Substitutions in a nanobody against a Bacillaceae galectin

Target galectin: MLTEADAFRKDGFITVVLFGRLPTPCDEVVVLGYYPANEFGPARVFLREGRKPGMENMFCIQTLGKIWSINRIIPDRYSPIVEIYINDQLVREIRVIEFTELGFHNLH

Starting nanobody: QLQLVESGGGLVQAGGSMRLSCAASRNTPFVYVGWHRQAPGKQRELVAKIFLDRITYADSVKGRFTISRDNTKNTVYLQMNSLKVEDTAVYYCAALGLDDNLIYWGQGTQVTVSS

Predicted structure:
């Protein structure tokens, strides 16, 4: 489950920062691909969330889910958003924030 | 390699206040920094974050907690007011390392709110 998603552009590259939670310790998240904007849409990230290989039929003690974090860099000068897909479903649209002096000011 | 060290945790009575600190091991701008917490038997959750010029709070802490930073000390703070027993958790900071584009986590600081 995706819990946070942020994106910013610096020097023609989008940095995407994602956080989420897994249902059980036997689950994982995998980046299938990430792409700049093209004829099919804006910049996009594709994830798969599911059981780890070899654990498809294992009983997993339901504990509090683990946090996962993913960050990727997409070469894209113009996409105003990033779409996040998990298991072929759009789960989030993120505005791309331009890294500027104002953004740097708030870091100080 | 970026290292983050949390401090300021401890025991406090309900209704009290406490300030947590997260110090970075080197001088770097905090493009992304956030406080997370994990209570016993619960999932780790976001408490507050700074992303560039934007601040976000979890609904459970809005109006009670304030995230801030002191760039001269490479330190981020979490001011926690009107503390509740439900705020008892280990508090962790996380930050993006701009040099390597990796998320770094601190080791955590325990906050215990007694009734």
């Amino acid at each position: 489950m995706l819990t946070e998603a942020d994106a910013f552009r610096k020097d023609g590259f989008i940095t995407v920062v994602l956080f989420g939670r897994l249902p059980t310790p036997c689950d994982e998240v995998v980046v299938l691909g990430y792409y700049p904007a093209n004829e099919f849409g804006p910049a996009r990230v594709f994830l798969r969330e599911g059981r780890k290989p070899g654990m498809e039929n294992m009983f997993c003690i339901q504990t509090l889910g683990k946090i996962w974090s993913i960050n990727r860099i997409i070469p894209d000068r113009y996409s105003p958003i990033v779409e996040i897909y998990i298991n072929d479903q759009l789960v989030r649209e993120i505005r791309v924030i331009e890294f500027t002096e104002l953004g740097f000011h708030n870091l100080h | 390699q970026l290292q983050l060290v949390e401090s300021g945790g401890g025991l406090v009575q309900a209704g009290g206040s406490m300030r947590l600190s997260c110090a970075a091991s080197r001088n770097t701008p905090f493009v992304y920094v956030g406080w997370h917490r994990q209570a016993p038997g619960k999932q780790r959750e976001l408490v507050a974050k700074i992303f560039l010029d934007r601040i976000t709070y979890a609904d459970s802490v809005k109006g009670r907690f304030t995230i801030s930073r002191d760039n001269t000390k490479n330190t981020v703070y979490l001011q926690m007011n009107s503390l509740k027993v439900e705020d008892t958790a280990v508090y962790y900071c996380a930050a993006l390392g701009l040099d390597d584009n990796l998320i770094y986590w601190g080791q955590g600081t325990q906050v215990t709110v007694s009734s």

The site lay mostly on the target's strands, where hydrophobic Phe8, Val17 and Phe19 mixed with acidic Glu4 and Asp6, and it extended to Ile97, Phe99 and Phe104. Numbering is sequential along each chain and follows no antibody scheme. Every structure and binding verdict here was computed, not measured. The starting nanobody, which had no reliable placement on the target, served as the first lead.

Design 1. Val31 to Arg, Leu52 to Phe and Asn101 to Ser yielded a looser predicted binder. The substitutions fell in the binding loops CDR1, CDR2 and CDR3, respectively. Neither this design nor the start docked convincingly, so contacts could not explain the loss.

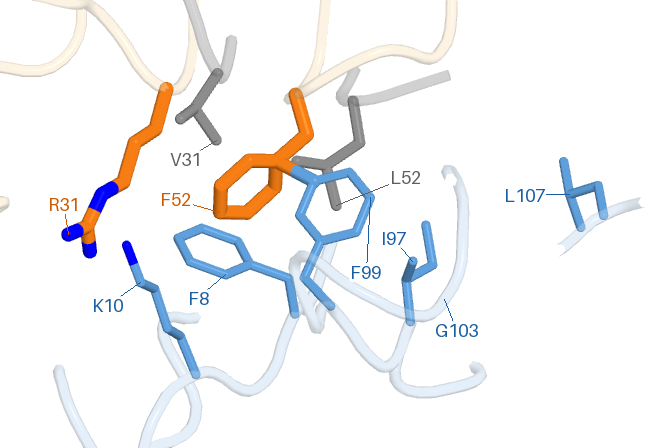
Leu52 to Phe and Val31 to Arg near target Phe8, Ile97 and Phe99, with old side chains gray, new ones orange and target residues blue. Here and below, any dashes link polar atoms that lie close in one sampled model; the description keeps to bonds found in a majority of the models.

Design 2. Phe51 to Thr in CDR2 came with Asn101 to Met in CDR3. Predicted verdict: a loss. One loop gave up an aromatic ring and the other gained a flexible hydrophobic chain, but the placement stayed uncertain.

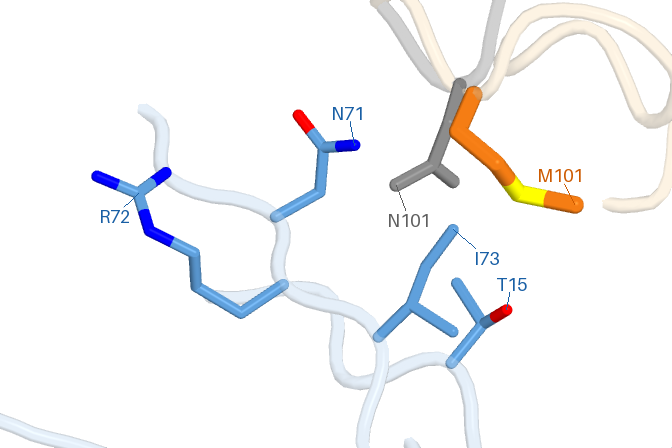
Asn101 to Met, with target Thr15, Asn71 and Ile73.

Design 3. Val31 to Lys, Arg54 to Val and Leu102 to His amounted to a loss for predicted binding. Adding a positive charge to CDR1, removing one from CDR2 and making CDR3 more polar again left no trustworthy interface to inspect.

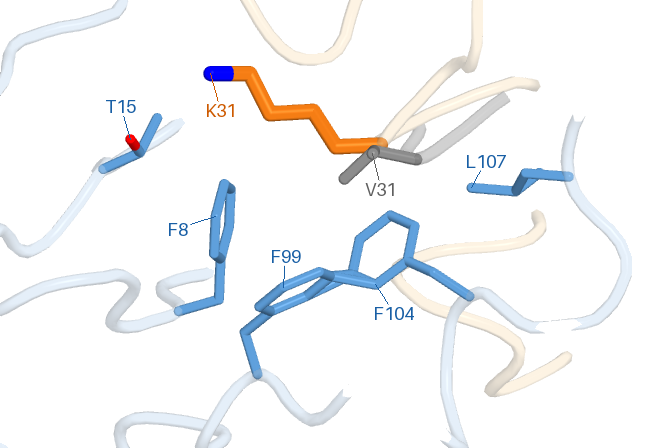
Val31 to Lys, with target Phe8, Phe99 and Phe104.

Design 4. Phe30 to Leu with Asn101 to Leu looked like a large improvement in the predictions. The nanobody now had a definite placement: Leu30 in CDR1 grazed target Leu107, and Leu101 in CDR3 made a backbone hydrogen bond to target Asn71. Such modest contacts suggested an effect on how the loops sat, though neither substitution could be credited alone. This became the current lead.

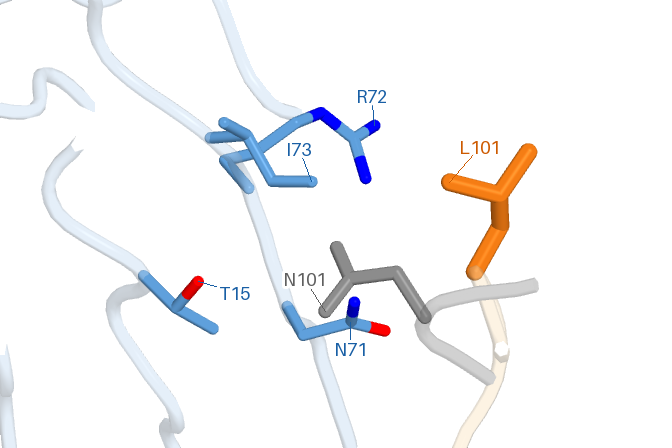
Asn101 to Leu, with target Thr15, Asn71 and Ile73.

Design 5. Leu52 to Val and Leu96 to Phe yielded a binder predicted to be about equivalent to the current lead. The shorter Val52 kept target Phe8 and Ile97 but lost Phe99. In CDR3, Phe96 pressed against target Thr15, Val17 and Asn71, which leucine had only brushed. The binder's Leu101 hydrogen bond disappeared, so gains and losses may have cancelled. Neither substitution was kept.

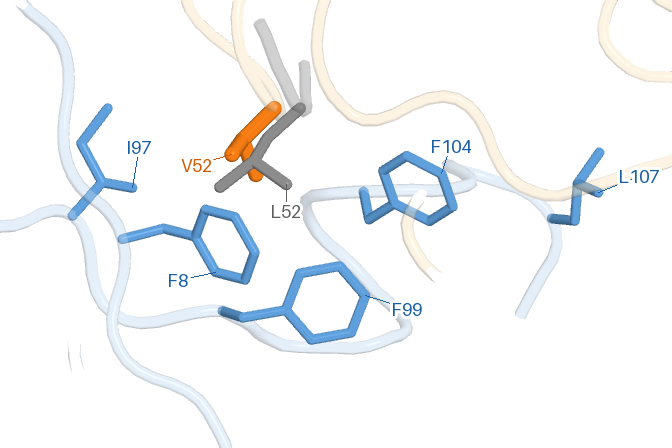
Leu52 to Val, with target Phe8, Ile97 and Phe99.

Design 6. Arg54 to Val was paired with Leu98 to Trp. Computed verdict: a loss. Val54 removed a positive charge from beside target Arg95 but scarcely reached Ile97, where arginine had rested. In CDR3, Trp98 kept leucine's contacts with target Phe8 and Lys10 and added Phe99 and Leu107. The broader contact may not have repaid the weakened packing, or the large ring may have fitted poorly.

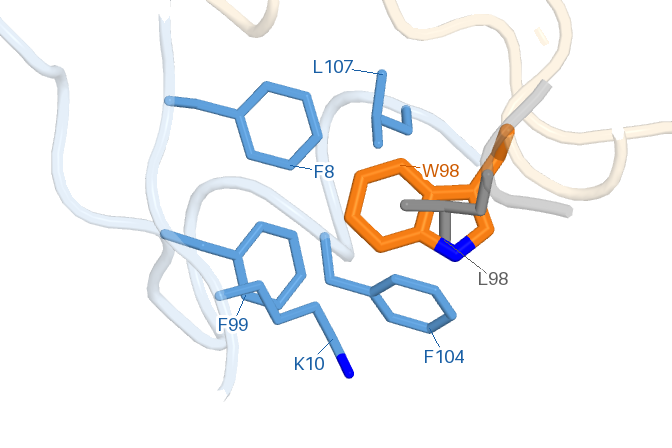
Leu98 to Trp, with target Phe8, Lys10, Phe99 and Leu107.

Design 7. Arg54 to Glu with Leu96 to Tyr was a large loss for modelled binding. Glutamate might have been expected to attract target Arg95, yet the nanobody no longer docked reliably. Losing arginine's long chain against target Ile97, or crowding tyrosine against target Thr15 and Val17, were possible causes that no dependable contacts could confirm.

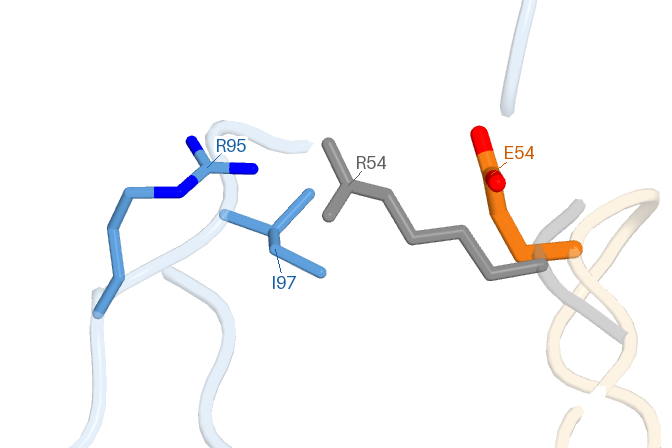
Arg54 to Glu, laid onto the earlier design's pose, with target Arg95 and Ile97.

Design 8. Phe51 to Arg with Leu52 to Glu looked like a long step backward in the predictions. Phe51 had lain against target Asp6, Ala7, Phe8 and Ile97, and Leu52 against Phe8, Ile97 and Phe99. With both charged, no credible placement remained, plausibly because burying charges on a mostly hydrophobic patch strips away their water with little compensation.

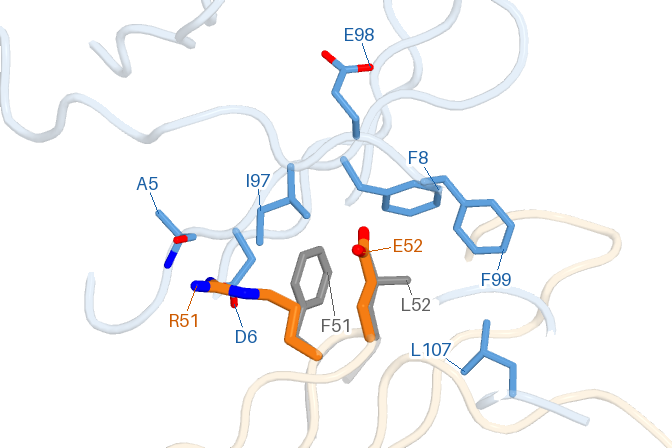
Phe51 to Arg and Leu52 to Glu, laid onto the earlier design's pose, with target Asp6, Phe8, Ile97 and Phe99.

Design 9. Leu30 to Phe and Asp53 to Gly yielded a looser predicted binder. Binder position 30 traded a faint contact with target Leu107 for one with Phe104, while position 53 in CDR2 went from skimming target Gly103 to skimming Leu107. These contacts explained little, although the surviving placement showed that docking did not require Leu30.

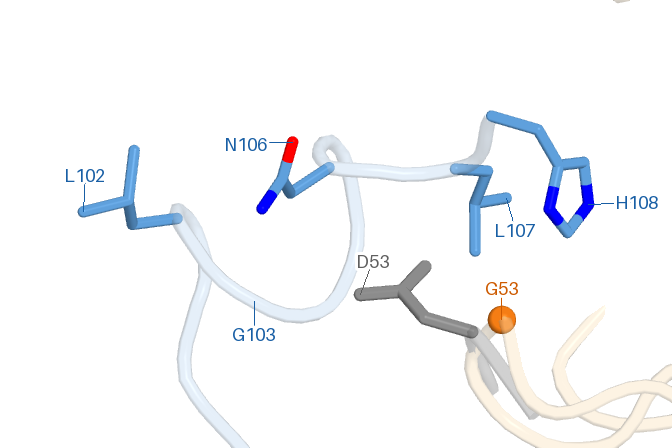
Asp53 to Gly, with target Gly103 and Leu107.

Design 10. Val31 to Phe accompanied Arg54 to Ile. Predicted verdict: a large loss. Phe31 reached beyond valine's partner, target Phe8, to Phe99 and Phe104, and Ile54 retained target Ile97. However, binder Tyr32 and His36 lost their hydrogen bonds to target Glu4, with Tyr32 switching to Asp6, and binder Leu52 left target Phe8. The added ring may have displaced its neighbours.

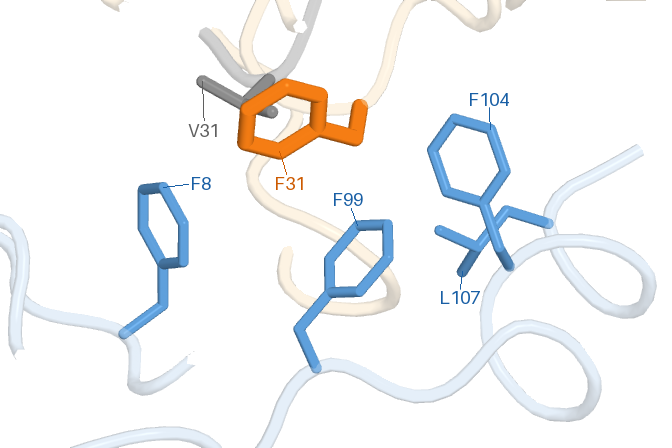
Val31 to Phe, with target Phe8, Phe99 and Phe104.

Design 11. Val31 to Ile, Phe51 to Arg and Asp53 to Thr added up to a large loss for computed binding. Ile31 added target Phe99, and Thr53 grazed target Leu102 instead of Gly103. Arg51 exchanged phenylalanine's hydrophobic packing for salt bridges to target Glu4 and Asp6. The nanobody shifted, and its Tyr32 and His36 lost their hydrogen bonds to Glu4. The new charge pairs apparently could not replace the original fit.

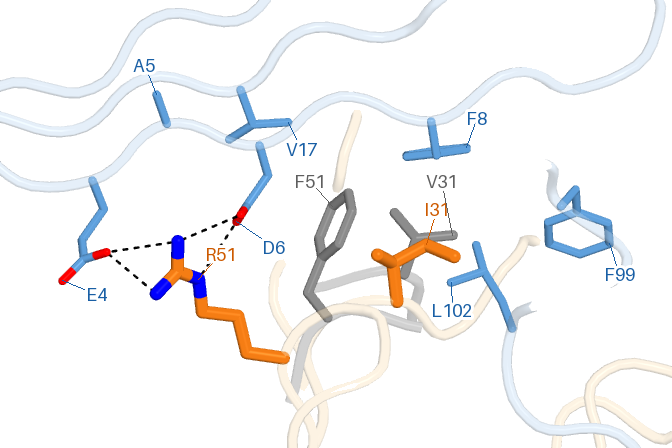
Phe51 to Arg and Val31 to Ile, with target Glu4, Asp6, Phe8 and Phe99.

Design 12. Pro29 to Ala, Arg54 to Trp and Leu96 to Ala looked like a major predicted setback. Pro29 in CDR1 had made no lasting contact, Arg54 had rested on target Ile97, and Leu96 had brushed the strands around target Val17. The variant had no reliable placement, leaving the cause unresolved.

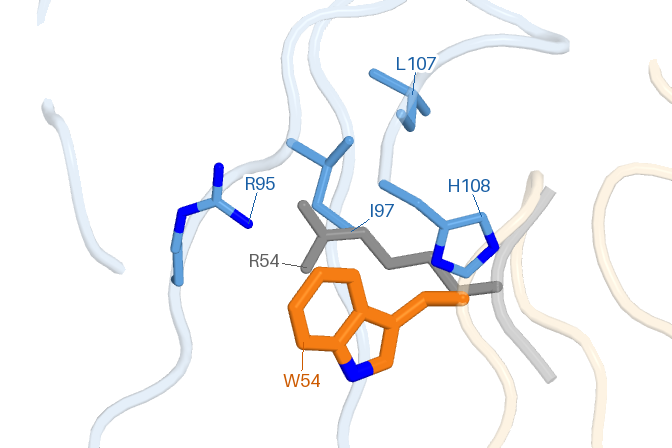
Arg54 to Trp, with target Arg95 and Ile97.

Design 13. Pro29 to Asp, Asp53 to Gly and Leu101 to Gln yielded a binder expected to be looser. Asp29 met target Phe104, an unpromising partner for a charge, and Gly53 skimmed target Leu107. Gln101 lost the backbone hydrogen bond and only grazed target Asn71 and Ile73, hinting that leucine had helped position the CDR3 backbone.

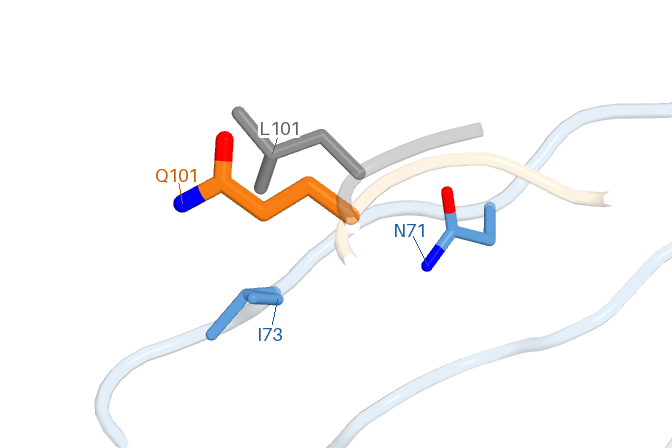
Leu101 to Gln, with target Asn71 and Ile73.

Design 14. Pro29 to Ile, Leu52 to Val and Ile103 to Leu came together. Computed verdict: a gain. Ile29 gave target Phe104 a hydrophobic partner, while Val52 kept target Phe8 and Ile97 but lost Phe99. In CDR3, Leu103 retained target Phe19 and released Val17, Ser69 and Asn71, as binder Phe51 and Leu96 settled onto Val17. Ile29 was a plausible contributor, but was never tested alone. All three substitutions joined those of design 4 in the current lead.

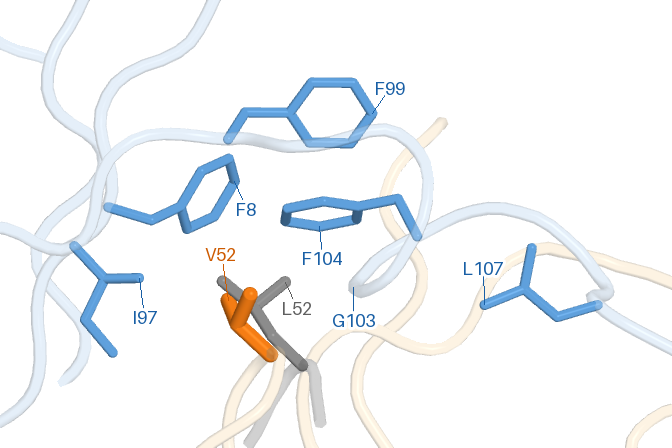
Leu52 to Val, with target Phe8, Ile97 and Phe99.

Design 15. Leu96 to Phe with Leu102 to Arg was a loss for predicted binding. Phe96 kept target Val17 and gained Thr15, which binder Leu101 lost. Arg102 brushed target Asn71, where leucine had made no lasting contact. Binder Arg54 gained a salt bridge to target Asp6 but also approached the positive Arg95. These mixed changes offered no clear explanation.

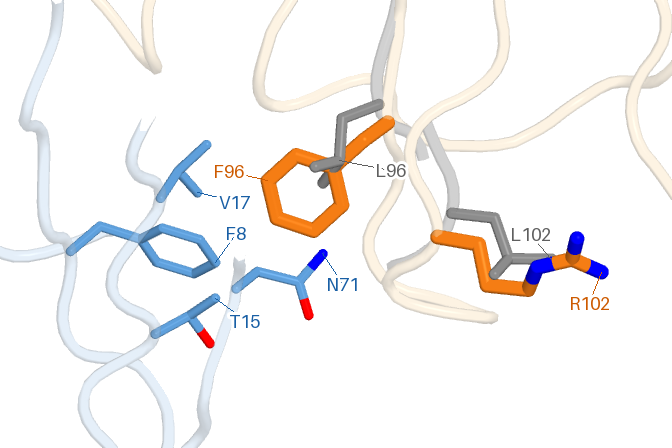
Leu96 to Phe and Leu102 to Arg, with target Thr15, Val17 and Asn71.

Design 16. Gly97 to Ala with Leu102 to Arg looked like an improvement in modelled binding. Neither CDR3 position touched the target consistently, before or after. Elsewhere, binder Val31 gained target Phe99 and Leu98 gained target Glu101, while binder Phe51, Val52 and Leu101 lost target Val17, Phe8 and Thr15, respectively. The benefit was probably indirect: alanine restricts a backbone more than glycine does, and arginine suits an exposed position. Both substitutions were kept.

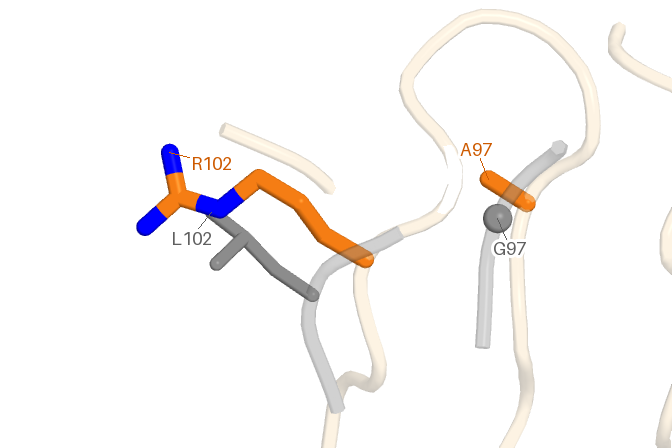
Gly97 to Ala and Leu102 to Arg, with no target residue near enough to draw.

Design 16 was the best overall, predicted to bind far better than the start. It carried Pro29 to Ile, Phe30 to Leu, Leu52 to Val, Gly97 to Ala, Asn101 to Leu, Leu102 to Arg and Ile103 to Leu.

Final nanobody: QLQLVESGGGLVQAGGSMRLSCAASRNTILVYVGWHRQAPGKQRELVAKIFVDRITYADSVKGRFTISRDNTKNTVYLQMNSLKVEDTAVYYCAALALDDLRLYWGQGTQVTVSS

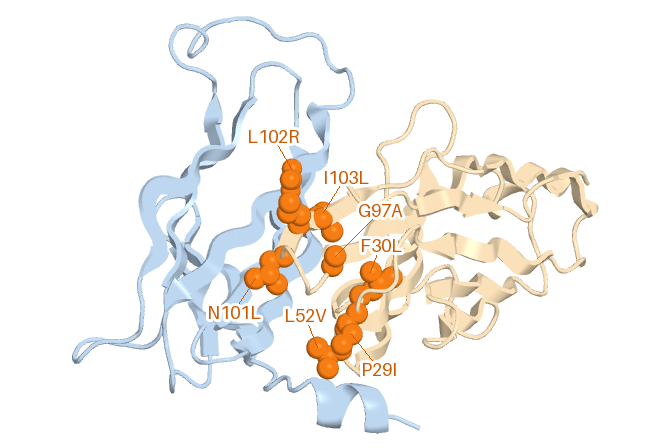
The whole final complex, with the target pale blue, the binder pale orange and side chains that differ from the start as orange spheres.

The predictions favored hydrophobic cover for target Phe8, Ile97, Phe99 and Phe104, supplied by the binder's aromatic Phe51 and aliphatic Ile29, Val31, Val52 and Leu98. Binder leucines at 96, 101 and 103 suited target Val17, Ile73 and Phe19, respectively, with Leu101 also keeping its backbone hydrogen bond. Positions that were never varied contributed too: binder Tyr32 hydrogen-bonded to target Glu4, Lys49 paired with target Glu4 and Asp6, Gln43 bonded to the target's backbone, and Trp105 covered target Phe19 and Ile67.

The predictions disfavored designs with charges at binder positions 51 or 52, anything larger than valine at 31, polar residues at 101, or replacements for Asp53 or Arg54, and designs with aromatics at 96 or 98 brought no gain. Because substitutions always came in groups, these remained tendencies. Overall, the computed preference was for moderately sized hydrophobic side chains that covered the nonpolar surface while preserving the polar contacts around target Glu4.